User: The target is a DUF1488 family protein from Burkholderiaceae.

Target sequence: MDSTVDSVTGEQIQFTPAIYSEDDGVLFSAYDTSFGYHAFALSYEAACEHLGARNQEREQVLLAFQLNHPRIARAIRTKALPADGRRVVLEAADFA

Starting nanobody: EVQLVESGGGLVQAGGSLRLSCVASGITGILIGTAWYRQPPGNERDWVATIFGDIIIYADSVKGRFTVSRDNAKNTLYLQMNSLEPEDTATYYCWDEGKVIWGQGTLVTVSS

Here is the predicted structure of the unmutated complex.
């Protein structure tokens, strides 16, 4: 549908669908013209403490991810993204 | 365990085409996404394209020239590269988002 990463006027992070991982949090990836494509995880603590998840159940944390793309995008912009492609975890501190 | 093996690299003249393959073995569980990256000589790895379910995303520098496809029966991801330019010279790597693993790479050299 909309593939508008506007490289002329600004940047807009696009997100893949998220996957619930019992051990690893909410797994997703993001694309931006500045950093390319990178793998992330939203920690359960961050989802519950900052993004409105009532608990760590699948439905709650996936909804928290779905409803909070702007805050997640801001958190992403504060992180160093390793060149080896390893997944970056967004912790509660990244949303403080 | 999980392994990715790239193949199909080689020497090609500018304007030419190549098709790279990435064969995945030992994959279990969730496939979140699979991507192609490239590392030009003396430079860092650059993202090229990703396939995630039905979503395919390309870097601007290759859009319109490169096409990603997948053959699920063979656990193989393909990168069709057309209208190749010398700037496309690089080692091309396949990367699995779910397991965070890389293949060994396949060298593509585009001569002018």
């Amino acid at each position: 549908m909309d593939s508008t990463v506007d490289s002329v006027t600004g940047e807009q992070i696009q997100f893949t669908p998220a996957i619930y991982s019992e051990d690893d949090g909410v797994l997703f990836s993001a694309y931006d013209t500045s950093f390319g494509y990178h793998a992330f995880a939203l920690s359960y603590e961050a989802a519950c403490e900052h993004l409105g998840a009532r608990n760590q159940e699948r439905e709650q944390v996936l909804l928290a991810f779905q409803l909070n793309h702007p805050r997640i995008a801001r958190a992403i912009r504060t992180k160093a993204l390793p060149a080896d492609g390893r997944r970056v975890v967004l912790e509660a501190a990244d949303f403080a | 365990e999980v392994q990715l093996v790239e193949s199909g690299g080689g020497l090609v003249q500018a304007g030419g085409s190549l098709r790279l393959s990435c064969v995945a073995s030992g994959i279990t569980g969730i496939l979140i996404g699979t991507a192609w990256y490239r590392q030009p000589p003396g430079n860092e790895r650059d993202w090229v394209a990703t396939i995630f379910g039905d979503i395919i995303i390309y870097a601007d520098s290759v859009k319109g020239r490169f096409t990603v496809s997948r053959d699920n029966a063979k656990n193989t991801l393909y990168l069709q590269m057309n209208s190749l330019e010398p700037e496309d010279t690089a080692t091309y790597y396949c990367w699995d988002e779910g397991k965070v693993i890389w293949g060994q790479g396949t060298l593509v050299t585009v001569s002018s």

Reply: All structures and binding changes here are computed by a model that judges predicted interfaces; none is measured.

User: Numbering each chain sequentially, what does F52P do in the nanobody's CDR2?

Reply: It is predicted to impair binding. F52 rests against target T16 and P17, and the proline mutant has no reliable pose. Proline removes the aromatic ring and constrains the backbone, either of which could matter. The starting design remains the reference.

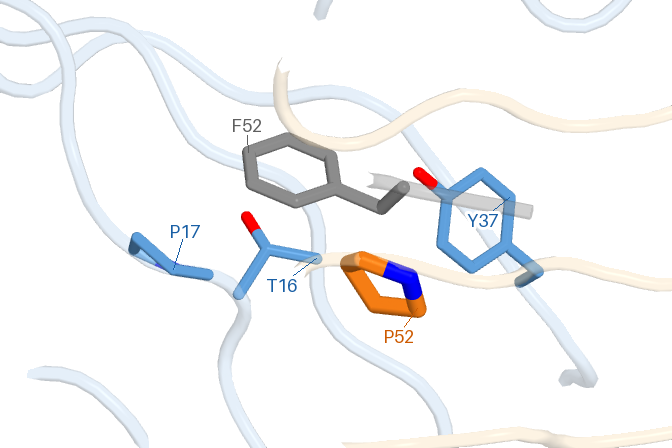
F52P near target T16, P17 and Y37, with the old side chain gray, the new one orange and target residues blue. Only one of the repeated predictions is pictured each time, with dashes for its possible hydrogen bonds; only those that persist from model to model count as bonds in the text.

User: What about E97K in CDR3?

Reply: The modelled interaction gets weaker. E97 hydrogen-bonds to target S29 and Y37, lies against Y37 and A39, and bonds through its backbone to R87. The mutant cannot be placed confidently. Lysine cannot accept hydrogen bonds as a carboxylate does, and its positive charge probably sits poorly near target R87.

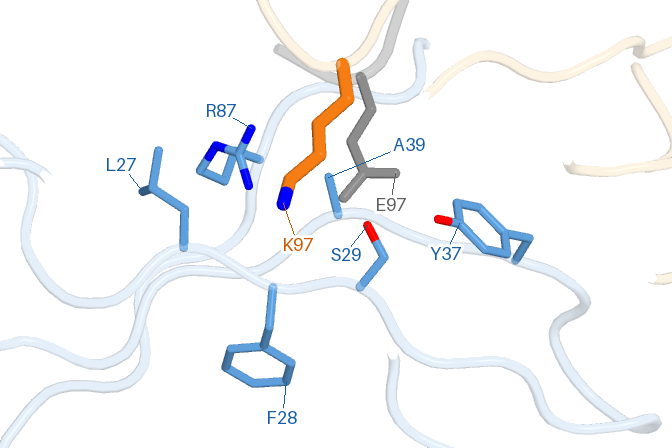
E97K overlaid on the reference pose, with target S29, Y37, A39 and R87.

User: And I57V, G98E and V100L together?

Reply: This mutant underperforms in silico. In the reference, I57 in CDR2 touches target Y31 and Y37, while in CDR3 G98 grazes target R87 and V100 meets R86. The shorter valine may cover the tyrosines less well, but without a dependable pose the mutations cannot be told apart.

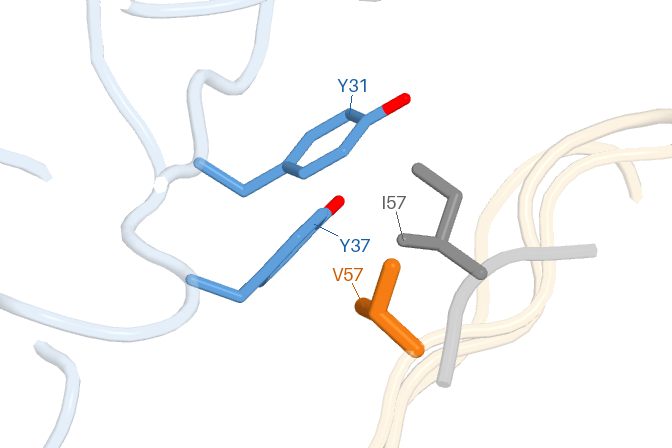
I57V beside target Y31 and Y37.

User: How does I32M in CDR1 fare?

Reply: It is predicted to be advantageous. I32 contacts target I19; methionine keeps that contact and also reaches L27. A longer, flexible, nonpolar side chain seems to suit this hydrophobic patch on the target's strands. This mutant becomes the reference.

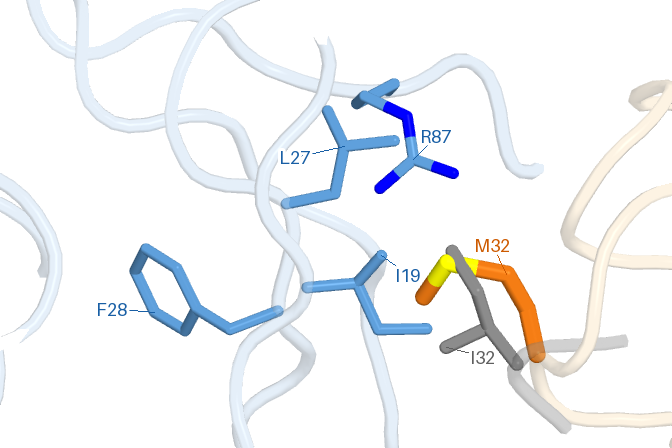
I32M with target I19, L27, F28 and R87.

User: What happens with V100Q?

Reply: The mutant is less likely to bind, by the model. V100 now only brushes target G85 and R86, whereas glutamine lies against R87 and hydrogen-bonds to its backbone. However, binder E97 loses a salt bridge with R87, and binder W95 loses contact with target Y37. Those losses may outweigh the new bond, and V100 stays.

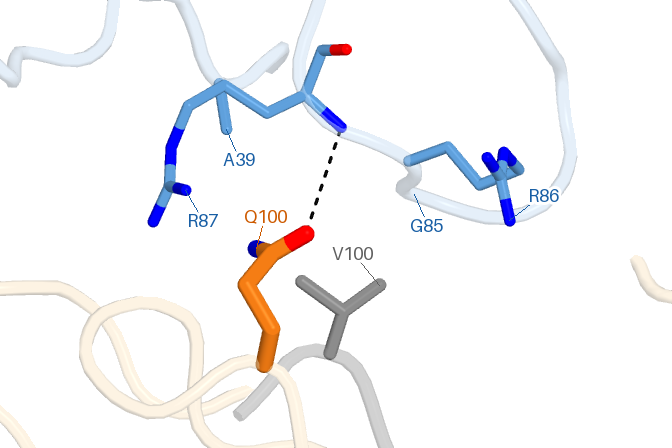
V100Q with target G85, R86 and R87.

User: What about T50F with I55L, both in CDR2?

Reply: The pair is predicted to be severely damaging. T50 sits against target Y37 and I55 against P17, and no trustworthy pose emerges for the mutant. A phenyl ring may be too bulky where the small threonine fits, though this pair does not isolate it.

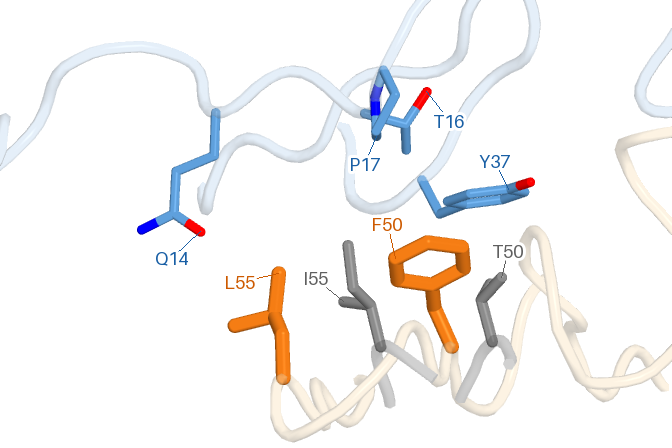
T50F and I55L with target T16, P17 and Y37.

User: And M32W?

Reply: The modelled interaction gets much weaker. M32 touches target I19 and L27, while the tryptophan mutant has no settled placement. Being hydrophobic is apparently not enough here: a rigid indole probably cannot fit where methionine bends into place.

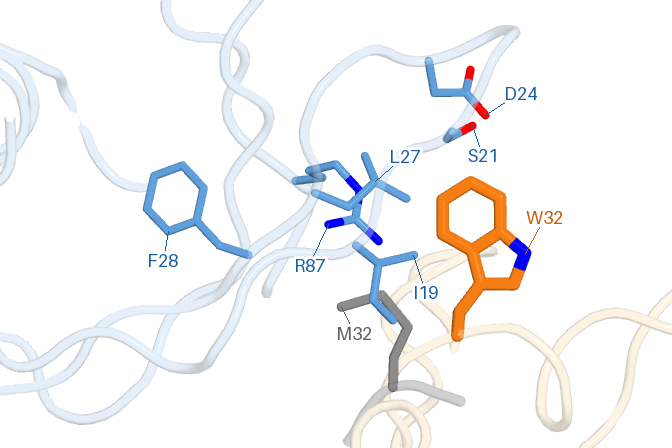
M32W near target I19, L27, F28 and R87.

User: What do F52W, G98L and V100Q do together?

Reply: They are predicted to improve binding. F52 contacts target T16, P17 and I19 in the reference. Tryptophan spreads across T16, I19, L27, F28 and S29 and hydrogen-bonds to the backbone of P17, something a phenyl ring cannot do. G98 has no consistent contact, but leucine meets target I19 and makes a backbone hydrogen bond to R87. Q100 again lies along R87 and bonds to its backbone.

Binder M32 loses target L27, binder W95 loses target Y37, and the nanobody's framework Y37 loses its bond to the backbone of target Y37. The broader hydrophobic coverage plausibly compensates. All three mutations enter the reference, although V100Q underperforms alone in the previous background.

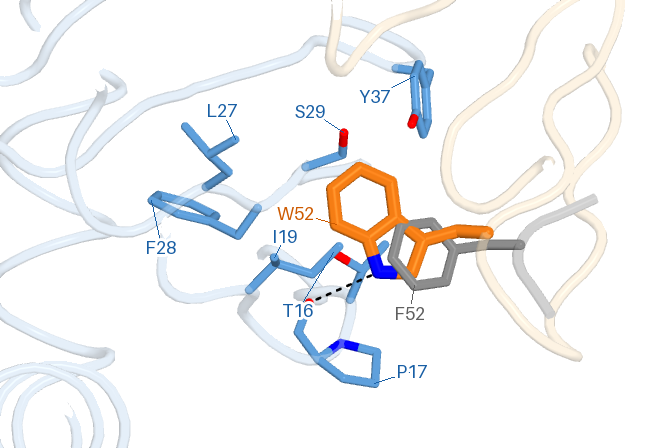
F52W with target T16, P17, I19, L27, F28 and S29.

User: How about I57S, L98F and Q100N?

Reply: This mutant underperforms badly in silico, and its pose is uncertain. Serine offers less nonpolar surface than I57 to target Y31 and Y37, phenylalanine is bulkier than L98 beside I19, and asparagine has less reach than Q100 toward R87. Any of these could be responsible.

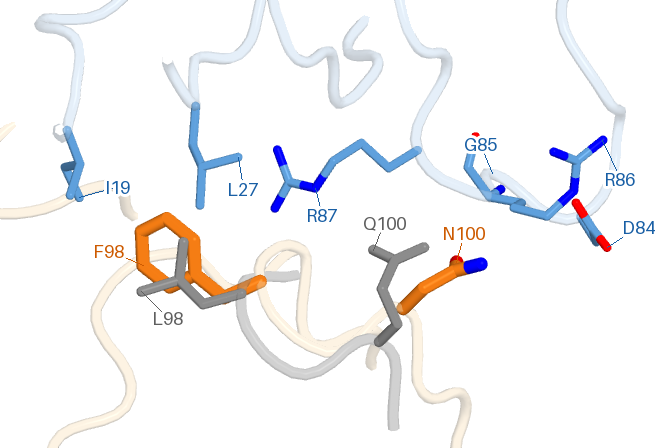
L98F and Q100N with target I19, L27, R86 and R87.

User: And E97M with Q100W?

Reply: Binding is predicted to be greatly impaired, with no credible pose. Methionine cannot reproduce E97's hydrogen bonds to target S29 and Y37, and tryptophan puts a large ring where Q100's amide meets the backbone of R87. Losing these polar groups is a likely cause, but their shares are unknown.

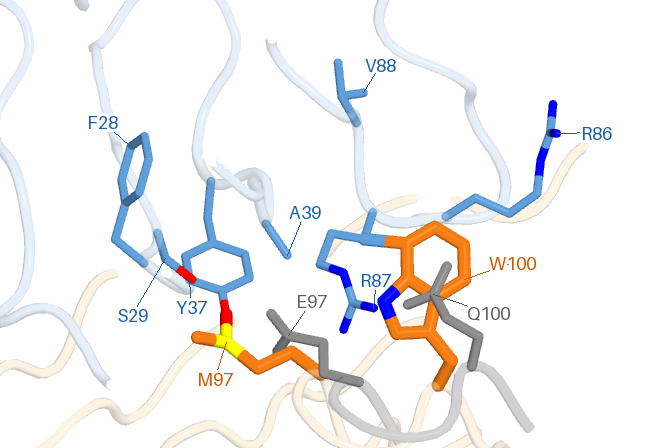
E97M and Q100W with target S29, Y37, A39 and R87.

User: What is the effect of W52Y with E97V?

Reply: The mutant is far less likely to bind, by the model, which cannot place it reliably. Tyrosine is smaller than W52 and may not span the stretch from target T16 to S29 or keep the bond to P17's backbone. Valine removes the carboxylate that engages target S29 and Y37. Both changes could contribute.

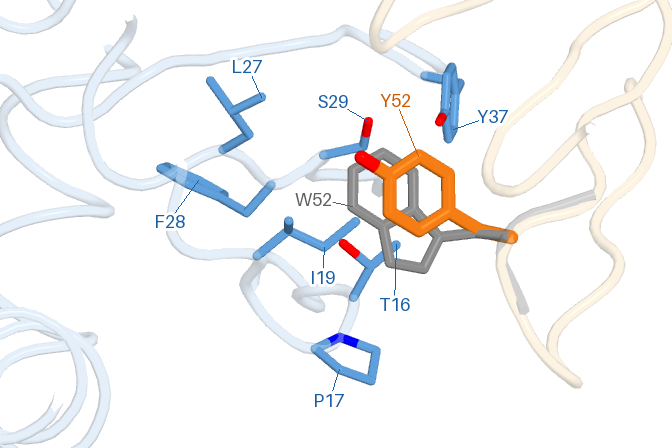
W52Y overlaid on the reference pose, with target T16, P17, I19 and S29.

User: What about T50R and L98Y?

Reply: Together they are predicted to be highly damaging. T50 rests on target Y37, and L98 touches I19 while its backbone bonds to R87. A long charged arginine and a broad phenol ring might crowd these spots, but the mutant has no dependable pose to confirm that.

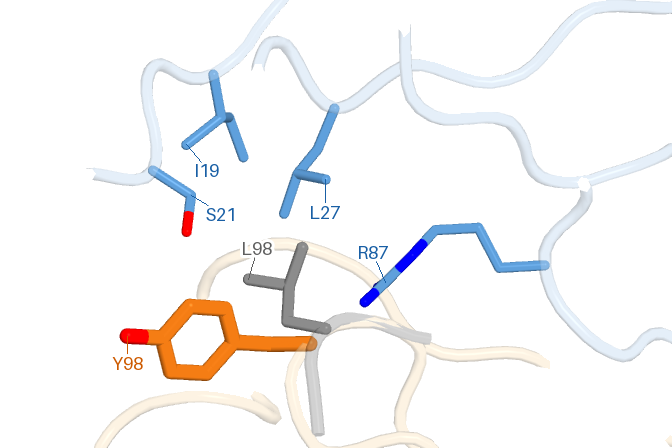
L98Y overlaid on the reference pose, with target I19, L27 and R87.

User: And M32T, L98P and Q100N?

Reply: The modelled interaction weakens sharply. Threonine only skims target I19, which M32 contacts. Proline still touches I19 but loses L98's backbone bond to target R87, consistent with its lack of a backbone NH. Asparagine hardly reaches R87 and loses Q100's hydrogen bond. Binder E97 also parts from target A39. CDR3's loosened hold on R87 probably contributes, though no mutation is isolated.

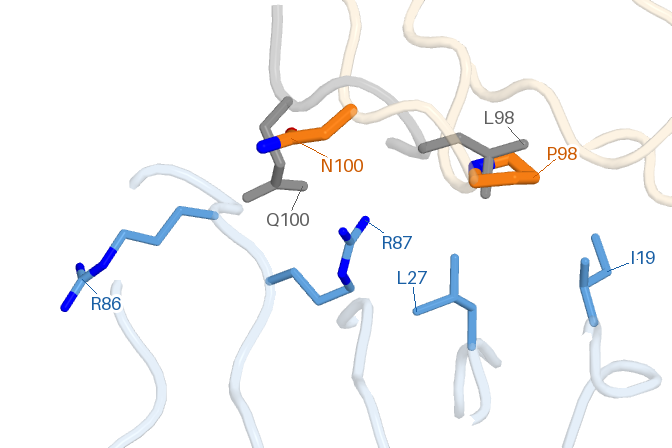
L98P and Q100N with target I19, L27, R86 and R87.

User: What does W52F do on its own?

Reply: It underperforms in silico. Phenylalanine touches just target T16 and P17, giving up tryptophan's contacts with I19, L27, F28 and S29 and its bond to the backbone of P17. Since nothing else changes, this shows that the model prefers W52 in this background, probably for its larger ring and its NH donor.

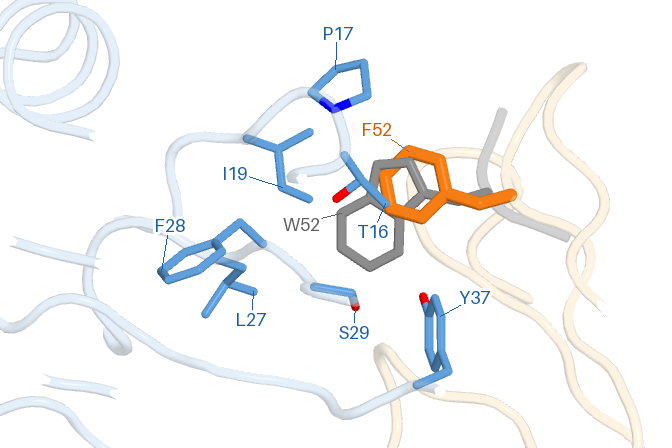
W52F with target T16, P17, I19, L27, F28 and S29.

User: And W52L?

Reply: It is predicted to impair binding severely, leaving no reliable pose. Leucine has neither the broad face that W52 lays across target I19, L27 and F28 nor a side-chain donor for P17. The order of tryptophan, phenylalanine and then leucine suggests that this site rewards a large aromatic surface.

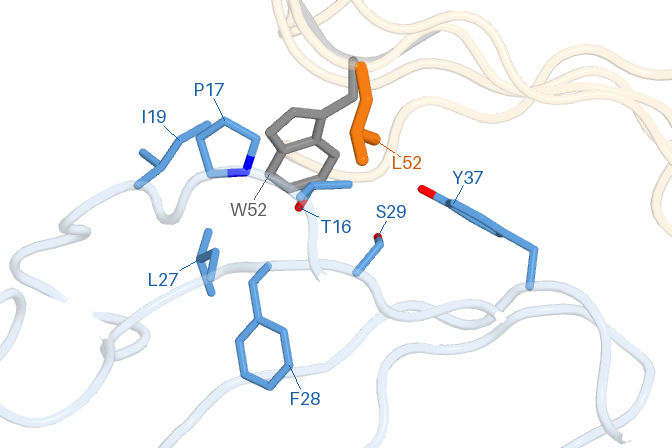
W52L overlaid on the reference pose, with target P17, I19, L27 and F28.

User: How do G53L and I55L fare in CDR2?

Reply: The modelled interaction gets stronger. G53 has no regular contact, whereas leucine reaches target I19, and position 55 shifts from target P17 to T16. Binder T50 also gains a hydrogen bond to target Y37, and W52 gains one to T16. Extra nonpolar cover and a better-seated loop may explain the result, though neither mutation can be credited alone. I55L is evidently acceptable here, which casts suspicion on T50F in the earlier pair. Both mutations join the reference.

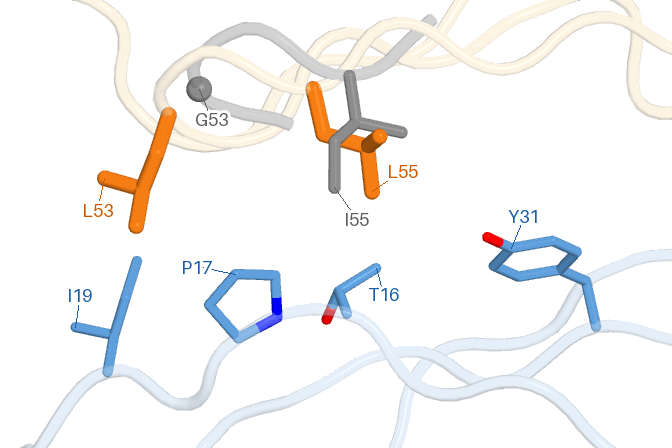
G53L and I55L with target T16, P17, I19 and Y31.

User: Which design is best overall, and what does this target want?

Reply: The best is that last mutant, carrying I32M, F52W, G53L, I55L, G98L and V100Q. It far outperforms the starting nanobody in silico, although its predicted interface is only moderately certain.

Final sequence: EVQLVESGGGLVQAGGSLRLSCVASGITGILMGTAWYRQPPGNERDWVATIWLDLIIYADSVKGRFTVSRDNAKNTLYLQMNSLEPEDTATYYCWDELKQIWGQGTLVTVSS

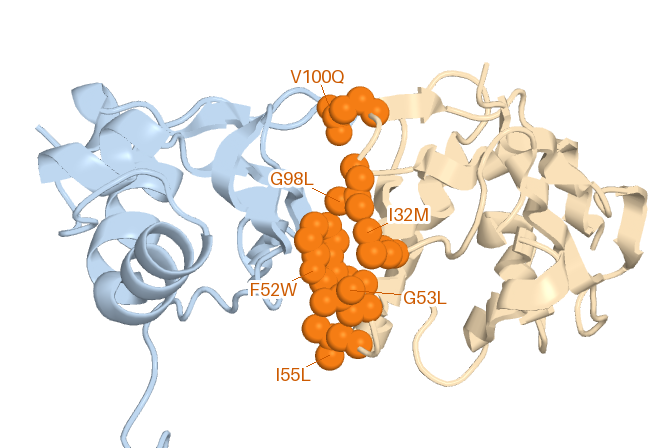
The final complex, with the target pale blue, the binder pale orange and side chains that differ from the start as orange spheres.

The predictions favor hydrophobic cover over target I19, L27 and F28. Tryptophan at binder position 52 has the clearest support, spanning that patch while hydrogen-bonding to target T16 and the backbone of P17. Binder leucines at 53, 55 and 98 surround it, though their evidence comes from combinations. Methionine is preferred at 32, but its early contacts are not evident in the final interface.

They also favor glutamate at binder 97 for target S29 and Y37, with binder T50 and I57 against Y37 and framework W47 alongside. Target R87 is held by hydrogen bonds from the backbones of binder 97 and 98 and from Q100, whose value alone is unproven. Binder Y37, W95 and W102 rest on the target loop at D84 and G85.

The model disfavors smaller residues at binder 52, tryptophan at 32 and lysine at 97. More tentatively, since these appear only in combinations, it argues against bulky residues at 50, shorter ones at 57, nonpolar ones at 97, aromatics or proline at 98, and asparagine or tryptophan at 100.